# Fitting a minibinder to a nuclear transport factor 2 family protein

An arginine on a helix of the target, a nuclear transport factor 2 family protein, offers a binder two kinds of contact: a charged tip for salt bridges and hydrogen bonds, and a long stem for other side chains to lie against. Around it is a patchwork of hydrophobic and polar residues. Here a 67-residue minibinder is modelled on that surface while a script makes replacements in its sequence. Every structure and effect described is a prediction, and none rests on a binding measurement.

The target sequence: MPEKLSLSDRADITDLLARYCVYLDEGEADAWLDLWLDDGVFAGASPQPLRGRQALAQLPVRSLSTGSRHLLGNIVADYGASKDEIVVRCYNLVTSWLGGGRFNSMAIARYELVRVGDSWKIRSNRIRRMMPGEPDPNMFPEGFCYPADQPTKFPPV

The starting binder: NKWLDAVKEWLKLQKDSITPENADAIYPYVKGDVELFLEYATPEDRKEIKKEYKKFVKVYEEKKAQR

The two are predicted to dock like this:
């Protein structure tokens, strides 16, 4: 039986995840970048992994350009190796509003969060998008963003 | 117009990030977004987007040729 998150940690990471989406989609780039570790990595929904502030900075610009709105749901959060690490798995629903609102994509996201002082920062966010004709129904144990035998491997930068 | 500014900035960022090694991964990613942008753009914005896209494609072709 995994230990439940404390109420304060659950509240804090829930707030962080909400800020992630709002800052991203409203183009609040500096606030969004401040949510990450300096060497944080985004992977799975870009042609290459994006490591560090300079590479990550393109994502708020893309969200504005595509008119995207991200909504996270079904948030499963567990402590990692210690209470200073949280692993989040959640669905990531994206709509595009360039044409008056359309479904864009559904994905499962895996966030690695680490405690830094009094706050939580993002070490990684790894995305596996659901694509037409692509999702193998049997992939969940091994295919969640990456094969199960490499669930914590960061792509090279 | 803020939207057009974001589109142009995003295209510049992609153009500046192309290498001979990543060109074949970046090109379809950018092309897909540009097709989306052109679907909704006004005639005036479409001209600006096509101009910026041409600059991106030129750099893409230069980097591809260096492989």
């Amino acid at each position: 039986m995994p230990e439940k998150l404390s109420l304060s940690d659950r509240a804090d990471i829930t707030d962080l995840l909400a800020r992630y989406c709002v800052y991203l989609d409203e183009g609040e780039a500096d606030a969004w970048l401040d949510l990450w570790l300096d060497d944080g990595v985004f992977a799975g929904a870009s042609p290459q992994p994006l490591r560090g502030r300079q590479a990550l900075a393109q994502l708020p610009v893309r969200s504005l350009s595509t008119g995207s709105r991200h909504l996270l749901g079904n948030i499963v959060a567990d402590y990692g190796a210690s209470k200073d690490e949280i692993v989040v798995r959640c669905y990531n629903l994206v709509t595009s509003w360039l044409g008056g609102g359309r479904f864009n994509s559904m994905a499962i996201a895996r966030y690695e969060l680490v405690r830094v002082g009094d706050s939580w920062k993002i070490r990684s966010n790894r995305i596996r998008r659901m694509m037409p004709g692509e999702p193998d129904p049997n992939m969940f144990p091994e295919g969640f963003c990456y094969p199960a035998d490499q669930p914590t491997k960061f792509p090279p930068v | 117009n803020k939207w057009l500014d974001a589109v142009k900035e995003w295209l510049k960022l992609q153009k500046d990030s192309i290498t001979p090694e990543n060109a074949d991964a970046i090109y379809p990613y950018v092309k897909g977004d540009v097709e989306l942008f052109l679907e909704y753009a006004t005639p005036e914005d479409r001209k600006e987007i096509k101009k910026e896209y041409k600059k991106f494609v030129k750099v893409y072709e230069e980097k591809k040729a260096q492989r």

The arginine is the target's Arg62. It forms a salt bridge with the binder's Asp33, makes a hydrogen bond with Tyr29 and lies against Trp10. The binder's first helix follows the target helix from Gln58 to Ser65. Its second helix stretches from the target loop bearing Pro47 and Gln48, past Ser65 and Thr66, to Leu98, Gly99 and Arg102.

Each candidate is made from the best design so far, called the parent sequence, and is compared with it.

## 1. What does Ala6Gly + Asp33Gln do?

Predicted affinity falls sharply. In the parent sequence, Ala6 on the first helix rests against the target's Leu64 and Ser65, while Asp33 on the second pairs with Arg62. The candidate cannot be placed reliably on the target, so its new contacts are unknown.

Glycine removes a methyl group and tends to loosen a helix, and glutamine lacks the charge needed for a salt bridge. Either could be responsible, and neither is kept.

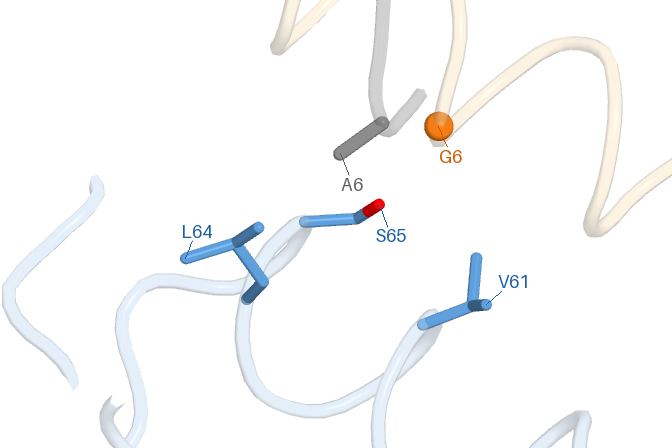
Ala6Gly, with the old side chain in gray, the new residue in orange and the target's Val61, Leu64 and Ser65 in blue. Each close-up shows one of several predicted models, with close polar atoms joined by dashes; the text counts only contacts that most of the models share.

## 2. How does Tyr40His fare?

The predicted effect is neutral, and the parent sequence stays. Tyr40, on the second helix, touches the target's Leu98, Gly99 and Arg102, and hydrogen bonds to that arginine. The smaller histidine ring retains only Leu98 and Gly99, and the binder's neighboring Glu39 also loses its salt bridge to Arg102. These links to Arg102 appear to be worth little, perhaps because water can stand in for them.

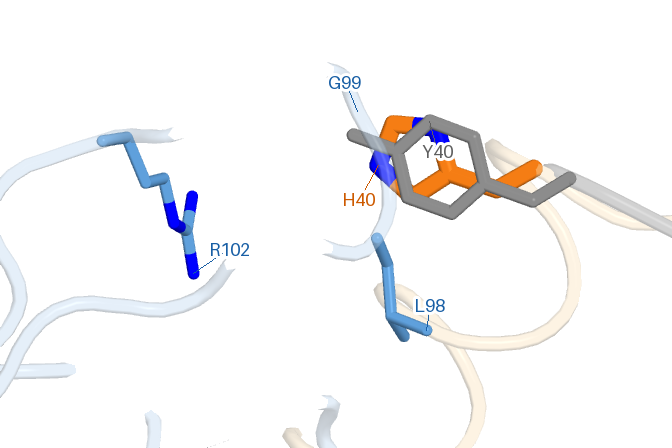
Tyr40His beside the target's Leu98, Gly99 and Arg102.

## 3. What comes of Glu35Asp?

Predicted affinity hardly moves, so Glu35 remains. This second-helix position has no lasting contact with the target as either residue. Shortening the side chain by one carbon while preserving its charge gives the interface little to respond to.

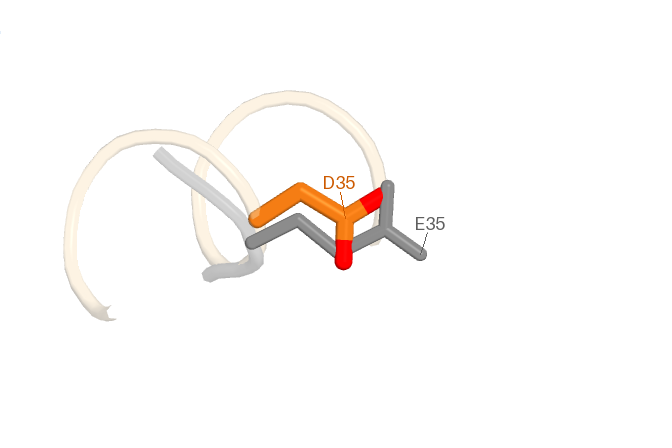
Glu35Asp, with no target residue near enough to be drawn.

## 4. What happens with Trp10Glu + Asp33Gln?

The pair is strongly disfavored by the calculation and is dropped. The binder's Trp10 normally lies against the target's Val61 and Arg62, with Asp33 supplying that arginine's countercharge. Replacing both removes a broad ring and an established salt bridge together, and no dependable bound arrangement emerges. The new acid at position 10 evidently does not compensate, though the blame cannot be divided between the replacements.

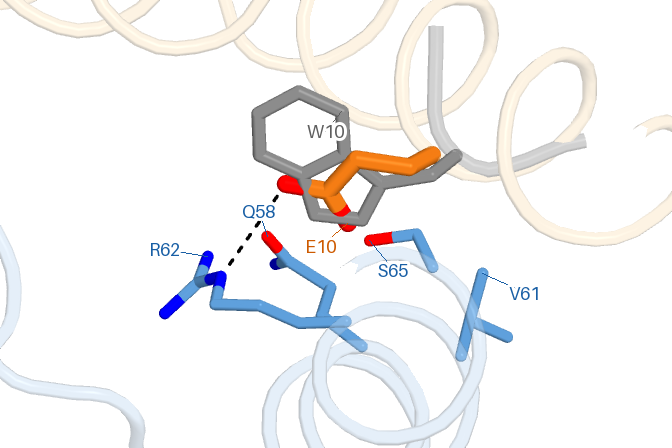
Trp10Glu with the target's Gln58, Val61, Arg62 and Ser65.

## 5. What is the effect of Glu9Lys?

Binding is predicted to stay about the same, and Glu9 is retained. Both glutamate and lysine at this first-helix position lean on the target's Val61. Since reversing the charge matters so little, the contact probably uses the hydrocarbon stem that both possess. Elsewhere, the binder's Tyr40 stops resting against the target's Arg102, with no apparent cost.

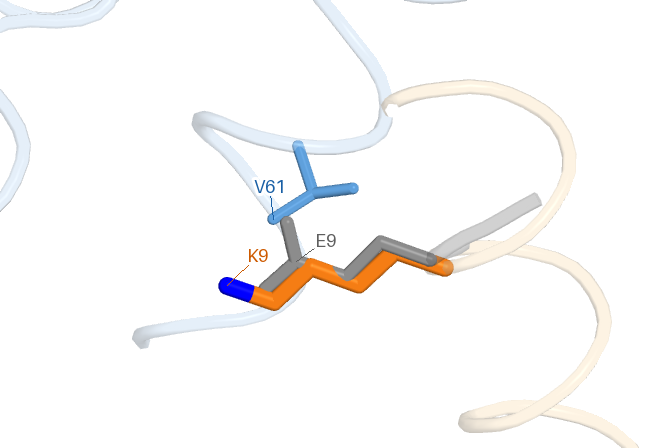
Glu9Lys next to the target's Val61.

## 6. Where does Tyr40Ala lead?

The calculation shows no real preference, leaving the parent sequence in place. Alanine still reaches the target's Leu98 but gives up Gly99 and Arg102, hydrogen bond included. Together with the histidine result, this suggests that a large aromatic side chain is dispensable at position 40 in the starting design.

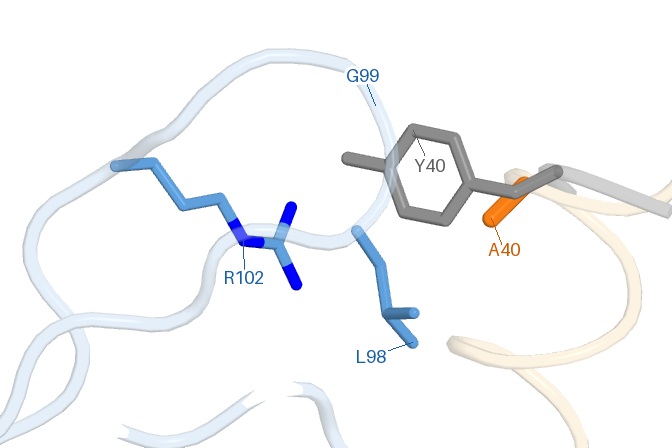
Tyr40Ala facing the target's Leu98, Gly99 and Arg102.

## 7. How does Leu36Phe + Phe37Arg fare?

This combination is predicted to weaken binding greatly and is set aside. On the second helix, Leu36 originally covers the target's Thr66 and Leu98, and Phe37 covers Ser65 and Thr66. The new Phe36 meets Ser96 and Leu98, while Arg37 touches Ser65 and hydrogen bonds to it. Neither holds on to Thr66.

Arg37 also brings a positive charge close to the target's Arg62, making repulsion a plausible contributor. The disturbance spreads, too: the binder's Trp10 leaves Val61, and Glu39 loses its salt bridge to Arg102.

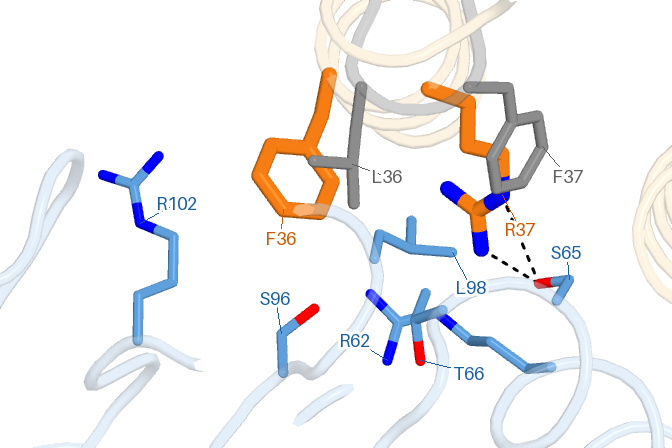
Leu36Phe + Phe37Arg among the target's Arg62, Ser65, Thr66, Ser96, Leu98 and Arg102.

## 8. What does Leu36Val do?

Predicted affinity is essentially unchanged, and Leu36 stays. The shorter valine loses the target's Thr66 and only grazes Leu98 and Arg102. Meanwhile, the binder's Phe37 picks up contact with Leu98, so the neighboring ring may make up for what valine cannot reach.

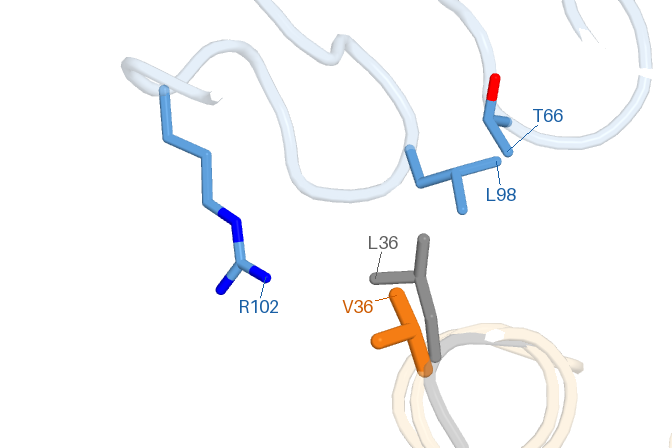
Leu36Val near the target's Thr66, Leu98 and Arg102.

## 9. What comes of Ala6Ile + Tyr40His?

Predicted affinity rises, and this candidate becomes the parent sequence. Ile6 meets the same target residues as alanine, Leu64 and Ser65, but offers more hydrophobic surface. His40 again touches Leu98 and Gly99 without tyrosine's links to Arg102. The binder's Trp3 no longer lies against Ser65, although its hydrogen bond to that residue's backbone survives.

Tyr40His alone is neutral in the same background, which points to Ile6 as the difference, at least alongside His40. A fuller fit against the target's Leu64 is a reasonable explanation.

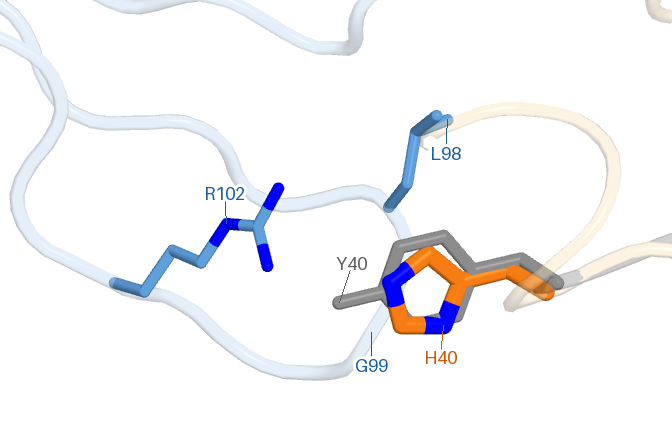
Tyr40His with the target's Leu98, Gly99 and Arg102.

## 10. What happens with Trp3Ser + Pro28His?

The predicted effect is strongly negative, and neither replacement is kept. Trp3, near the start of the first helix, hydrogen bonds to the backbone of the target's Ser65 and rests on Leu98. Serine makes no persistent contact there. On the second helix, His28 reaches the target's Asn138 and Met139, where proline had no regular partner, and the binder's Ile6 gains contact with Val61.

The added contacts do not rescue the design. Losing tryptophan's combination of a broad ring and a hydrogen bond donor seems the likelier cause, but the pair does not isolate it.

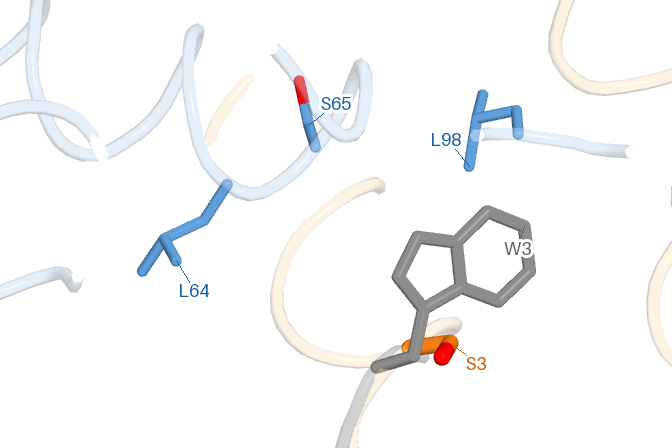
Trp3Ser beside the target's Leu64, Ser65 and Leu98.

## 11. Where does Pro28Thr lead?

The calculation rates it about level with the parent sequence, which keeps Pro28. Neither residue engages the target consistently. Removing a proline can change how a helix bends, but any such change seems unimportant to this interface.

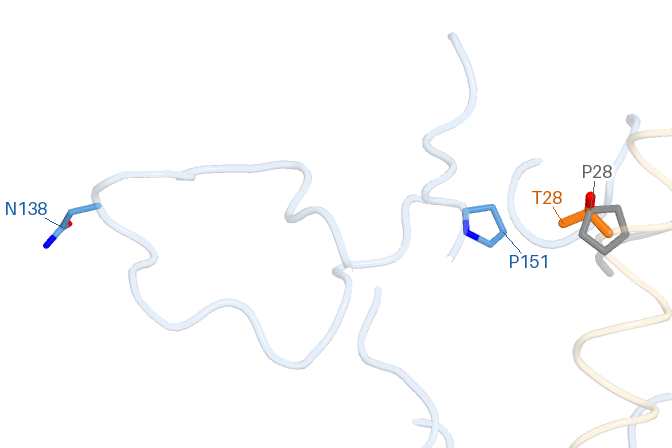
Pro28Thr with the target's Asn138 and Pro151.

## 12. What is the effect of Trp10His?

The replacement is predicted to strengthen binding, and His10 joins Ile6 and His40 in the parent sequence. Tryptophan touches both Val61 and Arg62 on the target, whereas histidine touches only Arg62.

The contacts alone do not explain the gain. One possibility is that a compact, more polar ring fits more comfortably beside the arginine, which the binder's Tyr29 and Asp33 also approach.

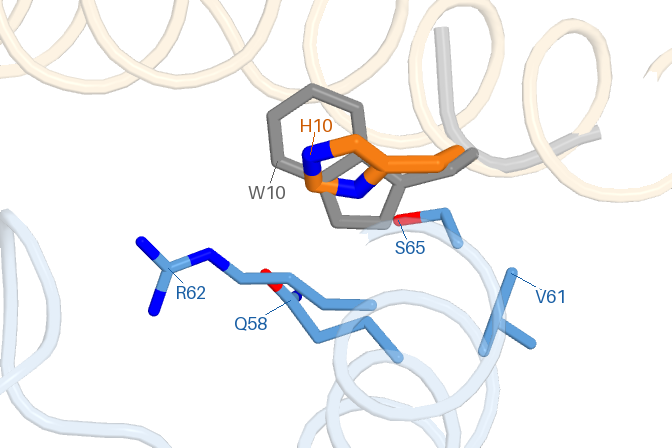
Trp10His alongside the target's Gln58, Val61, Arg62 and Ser65.

## 13. How does Phe37Leu fare?

It is disfavored by the calculation, so Phe37 stays. Phenylalanine sits against the target's Ser65 and Thr66, while leucine merely brushes those residues and Leu98. Both side chains are hydrophobic, which suggests that the reach and flat face of the ring matter here.

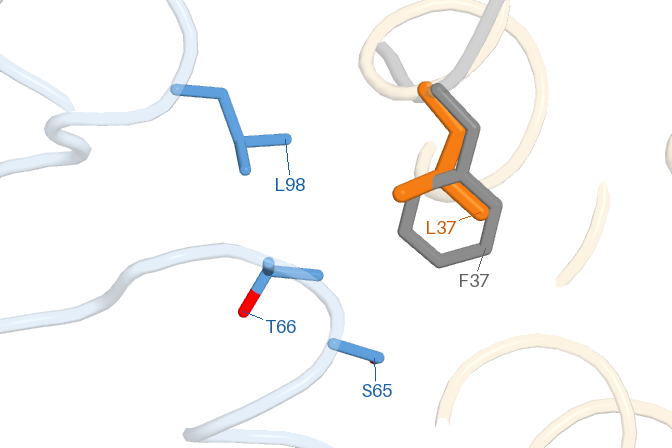
Phe37Leu near the target's Ser65, Thr66 and Leu98.

## 14. What does Leu13Trp + Phe37Asn do?

Predicted affinity falls steeply, and the parent sequence stands. Leu13, on the first helix, contacts the target's Gln58 and Val61; tryptophan keeps Gln58 but exchanges Val61 for Leu50. Asn37 hydrogen bonds to the backbone of Ser65 in place of phenylalanine's packing against Ser65 and Thr66.

The binder's Gln14 also loses its hydrogen bond to Gln58, and its Asn22 comes away from Gln48. Extra bulk at position 13 may displace that end of the binder, and a polar contact at 37 may be a poor trade for the ring, but the effects cannot be separated.

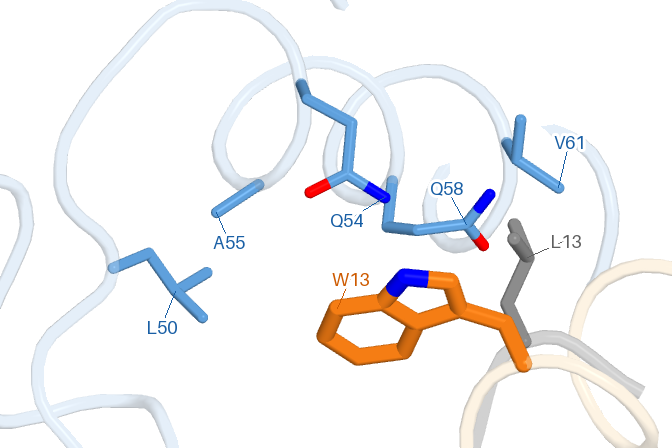
Leu13Trp among the target's Leu50, Gln54, Ala55, Gln58 and Val61.

## 15. What comes of His40Leu?

The predicted effect is negative, and His40 is retained. Leucine touches the target's Leu98 and Gly99 just as histidine does, although farther along the interface the binder's Tyr29 loses contact with the target's Ser46. The local contacts offer no clear reason for the result. Alanine is tolerated here in the starting design, so a simple requirement for a ring does not fit either.

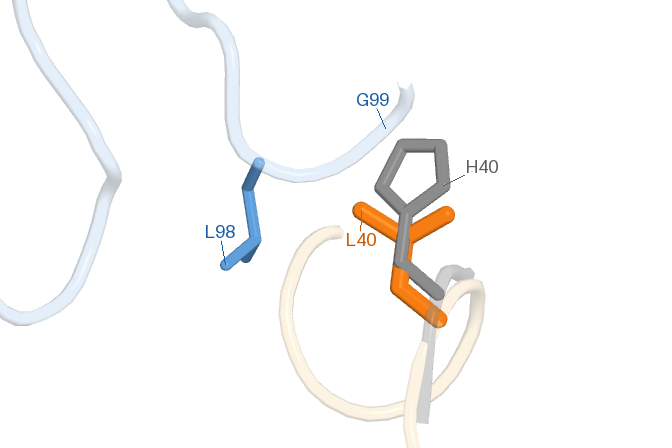
His40Leu beside the target's Leu98 and Gly99.

## 16. Where does His10Lys + Phe37Pro lead?

The calculation strongly disfavors the pair, and it is discarded. In the parent sequence, His10 lies against the target's Arg62, and Phe37 against Ser65 and Thr66. The candidate has no trustworthy placement from which to read new contacts. Lysine could repel the arginine, while proline removes the aromatic ring and could distort the second helix.

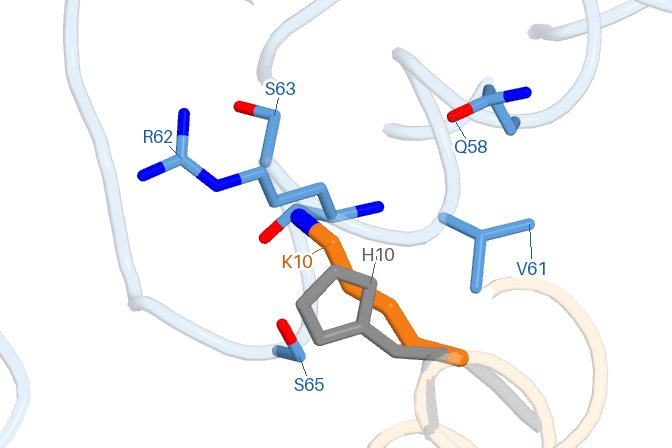
His10Lys, laid onto the parent sequence's pose, with the target's Gln58, Val61, Arg62, Ser63 and Ser65.

## 17. What happens with Val7Ser?

Binding is predicted to weaken greatly, so Val7 stays. This first-helix valine rests against the target's Ser65, and with serine in its place the binder's position becomes uncertain. Serine is smaller and more polar, so it may leave a gap at the interface or unsettle the binder's own packing. Even a modest-looking contact can mark a sensitive position.

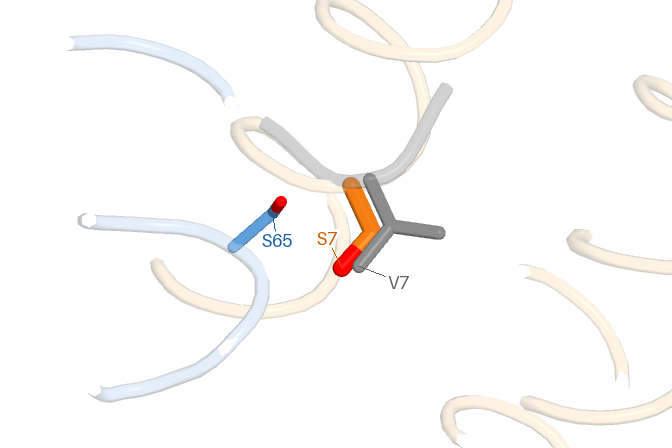
Val7Ser next to the target's Ser65.

## The resulting design

The best design is candidate 12, which carries Ala6Ile + Trp10His + Tyr40His. The calculation favors it over the starting binder by a wide margin, and its interface is predicted with confidence.

Its sequence: NKWLDIVKEHLKLQKDSITPENADAIYPYVKGDVELFLEHATPEDRKEIKKEYKKFVKVYEEKKAQR

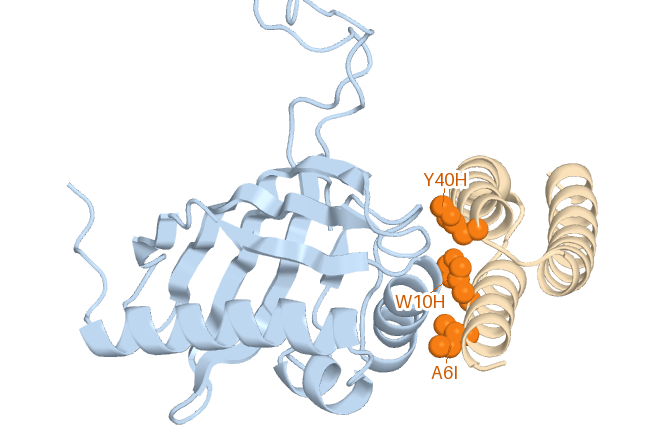
The whole final complex, with the target in pale blue, the binder in pale orange and the side chains that differ from the start as orange spheres.

## What this target wants from a binder

The predictions favor well-fitted hydrophobic side chains over the target's Leu64, Ser65 and Thr66. The binder's Val7 and Phe37 have the most direct support, since replacing either alone lowers predicted affinity. Isoleucine is preferred to alanine at position 6 in the presence of His40. Trp3, which links the target's Ser65 backbone and Leu98, also looks worth keeping, though it is only changed as part of a pair.

Around the target's Arg62, the favored design has histidine at position 10, tyrosine at 29 and aspartate at 33. Histidine is directly preferred to tryptophan, whereas the case for Asp33 rests on its salt bridge and paired replacements, and that for Tyr29 on modelled contacts alone. The binder's Leu13 and Gln14 extend the interface to the target's Gln58.

There is more freedom at binder positions 9, 28, 35 and 36, where the single replacements tried are neutral. Position 40 accepts tyrosine, histidine or alanine in the starting design, but leucine is disfavored in the later one. Above all, the predictions argue against a small polar residue at 7 and the loss of the ring at 37. Less directly, they also argue against positive charge beside the target's Arg62 and against glycine or proline at the helical positions that carry the interface.